User: The target is Arginase-1: MCPLSFRVTAGDKQLDTVPVQQKESGDSMSSKPKSIGIIGAPFSKGQPRGGVEKGPAALRSAGLVEKLKETEYDVKDYGDLAFADVPNDCSFQIVKNPRSVGKADEQLAGVVAEVQKSGRVSVVLGGDHSYIIKTLGIKYFSMTEVDKLGIGKVMEETFSYLLGRKKRPIHLSFDVDGLDPAFTPATGTPVLGGLSYREGLYITEEIYKTGLLSGLDIMEVNPALGKTPEEVARTVNTAVALTLSCFGTAREGNHKPGVDYLNPPK

The starting binder is a nanobody: EVQLVESGGGLVQAGGSLRLFCAASGFTAGYDFKAWLRQAPGKRREWVALILSDELTLYADSVKDRFTISRDNAKNTVSLQMNSLKPEDTAIYFCARITLPGNSLWGQGTQVTVSS

Where does it sit?

Model: On a mostly helical site. Numbering each chain sequentially, binder Tyr31, Leu52 and Leu56 meet the target between Lys54 and Glu66. Binder Ala35, Trp47, Leu50, Leu58 and Ile98 gather between target Pro223 and Val232, and binder Phe33 bridges the two regions. All structures and binding effects here are predicted, not measured.

User: Binder Ala29, in CDR1, has no steady target contact. Would Ala29→Ser change binding?

Model: Yes, predicted binding is stronger, and the mutation enters the working design, the best so far. Serine makes no steady contact either, so contacts don't explain the gain.

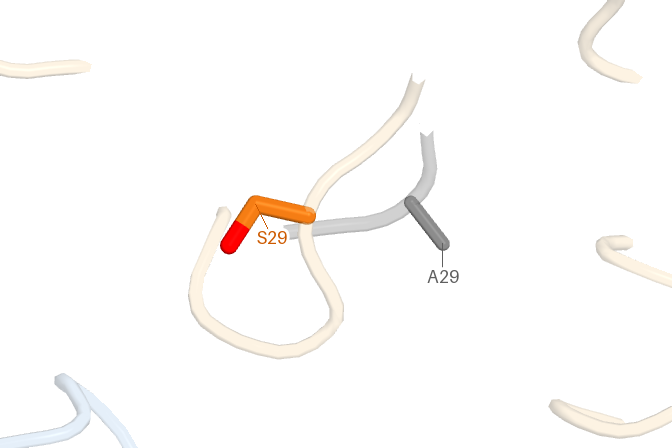
Ala29→Ser, old side chain gray and new orange, with target residues, otherwise blue, too distant to draw. Dashes in these pictures mark polar contacts in a single prediction; only those that persist from model to model count as bonds in the text.

User: Ser104, in CDR3, grazes target Glu230. Does Ser104→Gly hurt binding?

Model: Yes, it is predicted to hurt, so Ser104 stays. Glycine has no lasting contact. Removing the hydroxyl may cost a polar interaction or loosen the loop.

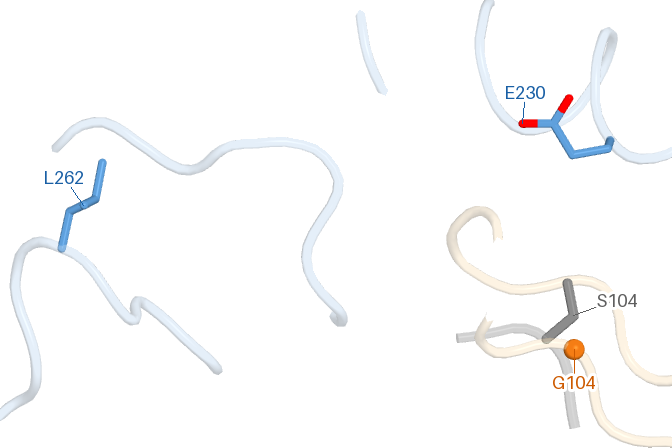
Ser104→Gly with target Glu230 and Leu262.

User: Gly30, in CDR1, brushes target Ser61. Is Gly30→Ile a gain or a loss?

Model: A predicted gain, and it is carried forward. Isoleucine still only brushes Ser61, and binder Leu100 loses contact with target Asn237. The contacts offer no explanation, though replacing glycine may stiffen the loop.

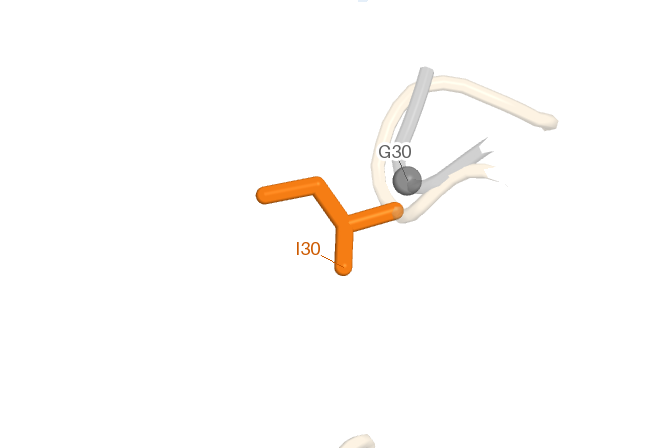
Gly30→Ile, with no target residue close enough to draw.

User: Asn103, in CDR3, has no regular target partner. Would Asn103→Arg bind any differently from the working design?

Model: No, essentially no differently in the prediction, so Asn103 remains. Arginine finds no steady partner either, which may leave its charge with little to contribute.

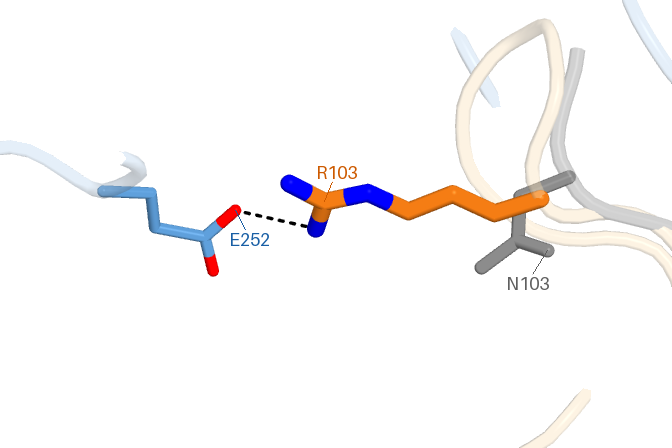
Asn103→Arg with target Glu252.

User: Ser53, in CDR2, lightly touches target Ser61. Does Ser53→Pro hurt?

Model: Yes, predicted binding suffers greatly, and serine stays. The variant cannot be placed reliably on the target, so its contacts are unknown. Proline may distort the loop or fit poorly where a small polar residue sat.

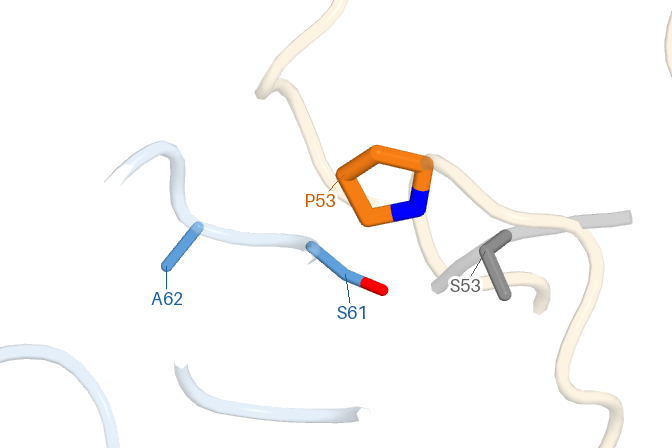
Ser53→Pro laid onto the earlier design's pose, with target Ser61 and Ala62.

User: Phe33, in CDR1, rests against target Ala62, Ala233 and Val236. Is Phe33→Trp a gain or a loss?

Model: Seemingly neither, a computed wash, so Phe33 stays. Tryptophan keeps Ala233 and Val236, loses Ala62, reaches target Val232 and hydrogen-bonds to target Ser61. The larger ring appears to trade contacts evenly.

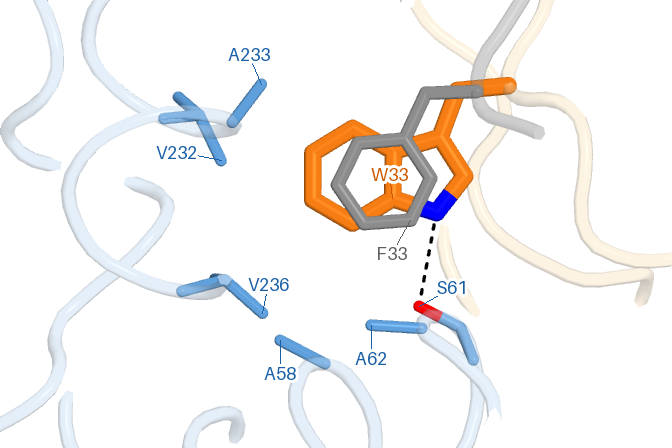
Phe33→Trp with target Ser61, Ala62, Val232, Ala233 and Val236.

User: Tyr31, in CDR1, lies across target Ala62, Gly63 and Glu66. Would Tyr31→Gln alter binding?

Model: Yes, modelled binding is far weaker, and tyrosine is retained. Glutamine touches only Gly63. A broad ring probably covers these small target residues better than a thin, flexible side chain.

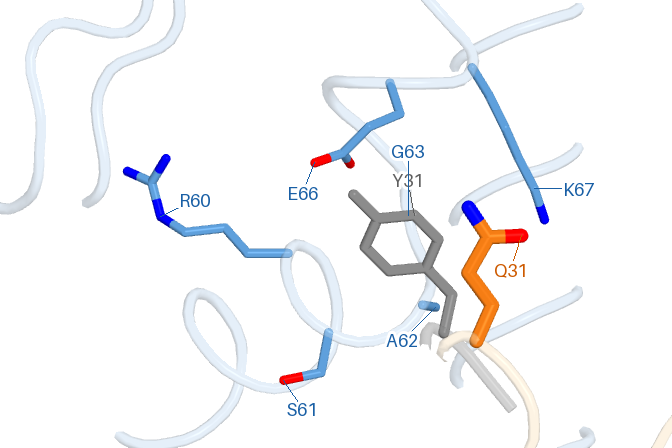
Tyr31→Gln with target Ala62, Gly63 and Glu66.

User: Thr57, in CDR2, makes no stable target contact. Does Thr57→Ala hurt?

Model: No, it is predicted to help, and it joins the working design. Alanine also lacks a steady partner, leaving the improvement unexplained by contacts.

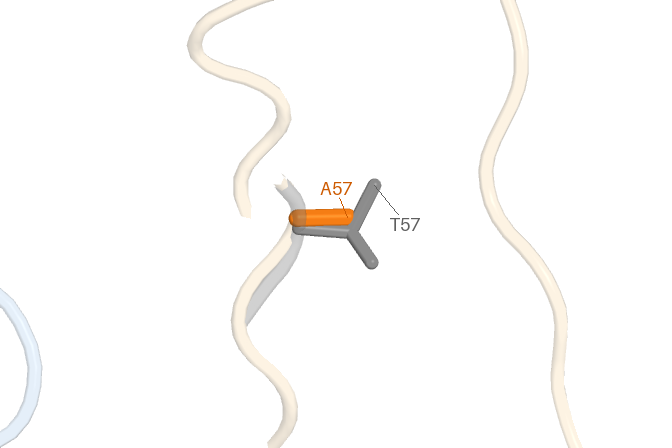
Thr57→Ala, with no target residue within drawing range.

User: With Ala57 in place, binder Tyr31 still covers target Ala62, Gly63 and Glu66. Is Tyr31→Gln a gain or a loss at this step?

Model: A large predicted loss, so Tyr31 stays. Glutamine meets target Ala62, Gly63 and Lys67 but misses Glu66. Binder Leu52 gains target Pro223, and binder Leu58 gains target Ala224. These additions apparently cannot replace the aromatic ring.

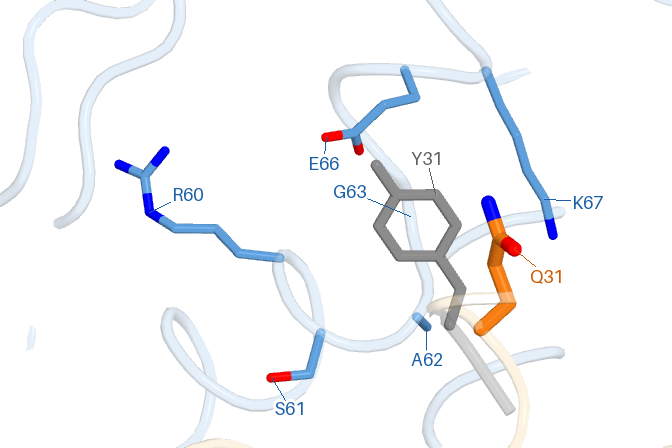
Tyr31→Gln with target Ala62, Gly63, Glu66 and Lys67.

User: Binder Phe33 now touches target Ser61, Ala62, Ala233 and Val236. Would Phe33→Tyr bind differently?

Model: Yes, more weakly by prediction, so phenylalanine remains. Tyrosine keeps Ala233 and Val236 and hydrogen-bonds to target Asn237, but leaves Ser61 and Ala62. Binder Trp47 and Leu58 pick up target Thr228 and Ala224, respectively. Since tryptophan is tolerated, size is an unlikely cause. Losing the bridge between the two target regions may matter more.

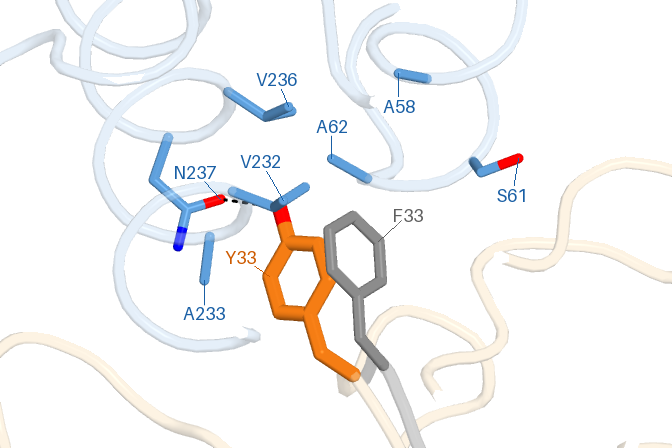
Phe33→Tyr with target Ser61, Ala62, Ala233, Val236 and Asn237.

User: Asp54, in CDR2, has no persistent target contact. Does Asp54→Glu hurt?

Model: No, it improves computed binding and is kept. Glutamate carries the same charge and likewise has no steady contact. Binder Phe33 exchanges target Ser61 for Val232, so any benefit is probably indirect.

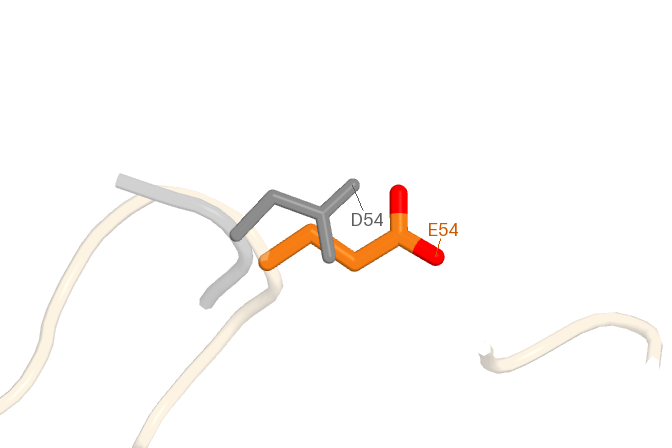
Asp54→Glu, with no target residue near enough to show.

User: Ile98, in CDR3, sits against target Pro229 and Glu230. Is Ile98→Thr a gain or a loss?

Model: A predicted loss, so Ile98 stays. Threonine keeps Glu230 but swaps Pro229 for target Ala233. Binder Phe33 regains target Ser61, while binder Leu100 loses target Ala62. Proline's nonpolar ring likely suits the larger, greasier isoleucine.

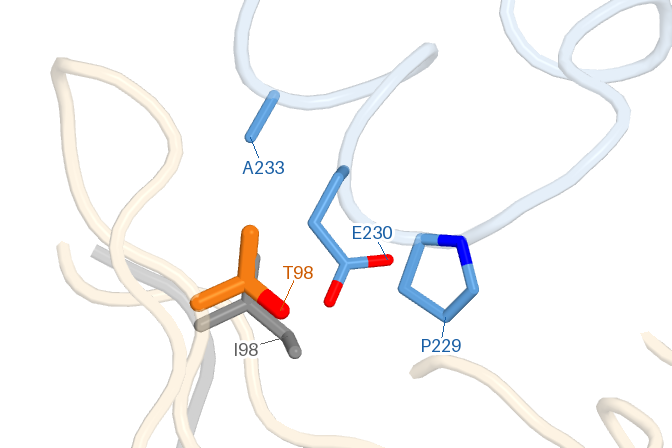
Ile98→Thr with target Pro229, Glu230 and Ala233.

User: Binder Ser53 now nestles against target Ser61 and hydrogen-bonds to it. Would Ser53→Val change binding?

Model: Yes, expected binding is far weaker, and serine is retained. Valine touches Ser61 without the hydrogen bond. Binder Leu100 loses target Ala62 and Asn237, and binder Ser104 loses its hydrogen bond to target Glu230. Together with proline's result, this suggests the position needs a small residue with a hydroxyl.

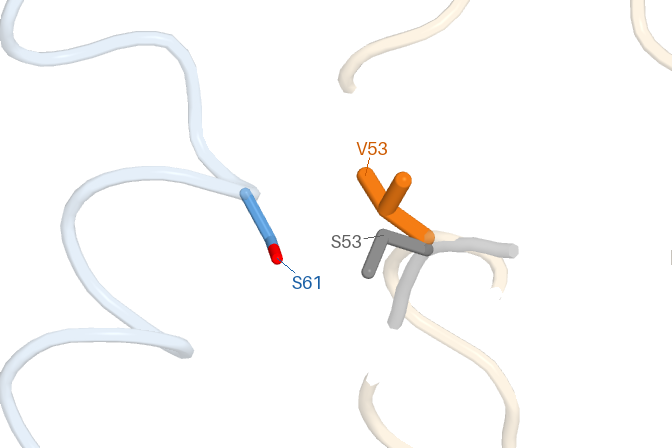
Ser53→Val with target Ser61.

User: Pro101, in CDR3, skims target Arg234 and Asn237. Does Pro101→Trp hurt?

Model: No, predicted binding is essentially unchanged, and proline stays. Tryptophan makes no steady contact. The backbone of binder Leu100 gains a hydrogen bond to target Asn237 while binder Phe33 loses target Val232, changes that may cancel.

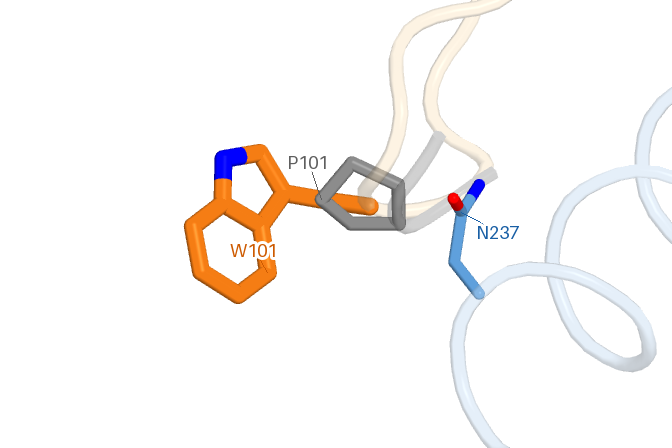
Pro101→Trp with target Asn237.

User: Which design is best overall?

Model: The one carrying Ala29→Ser, Gly30→Ile, Asp54→Glu and Thr57→Ala. It is predicted to bind far better than the start, with a confidently modelled interface.

Its sequence is: EVQLVESGGGLVQAGGSLRLFCAASGFTSIYDFKAWLRQAPGKRREWVALILSEELALYADSVKDRFTISRDNAKNTVSLQMNSLKPEDTAIYFCARITLPGNSLWGQGTQVTVSS

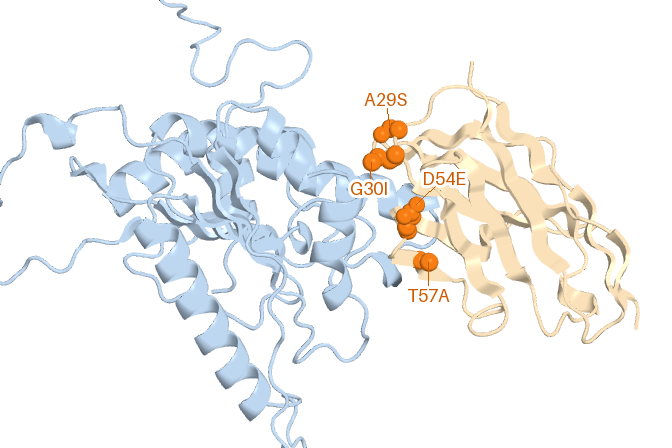
The final complex, target pale blue and binder pale orange, with side chains that differ from the start as orange spheres.

User: What does this target want from a binder?

Model: The predictions favor aromatic residues in CDR1: Tyr31 over target Ala62, Gly63 and Glu66, and Phe33, or about equally tryptophan, against target Val232, Ala233 and Val236. They favor nonpolar Ile98 on target Pro229, and small hydroxyl-bearing residues at binder 53 and 104, hydrogen-bonding to target Ser61 and Glu230.

Binder Ala35, Trp47 and leucines 50, 52, 56, 58 and 100 add nonpolar contact, and Trp47 hydrogen-bonds to the backbone of target Lys227, though no step tests these positions.

The predicted gains come from loop positions with little or no target contact, so those look like the places to vary. The predictions argue against glutamine at binder 31, tyrosine at 33, proline or valine at 53, threonine at 98 and glycine at 104.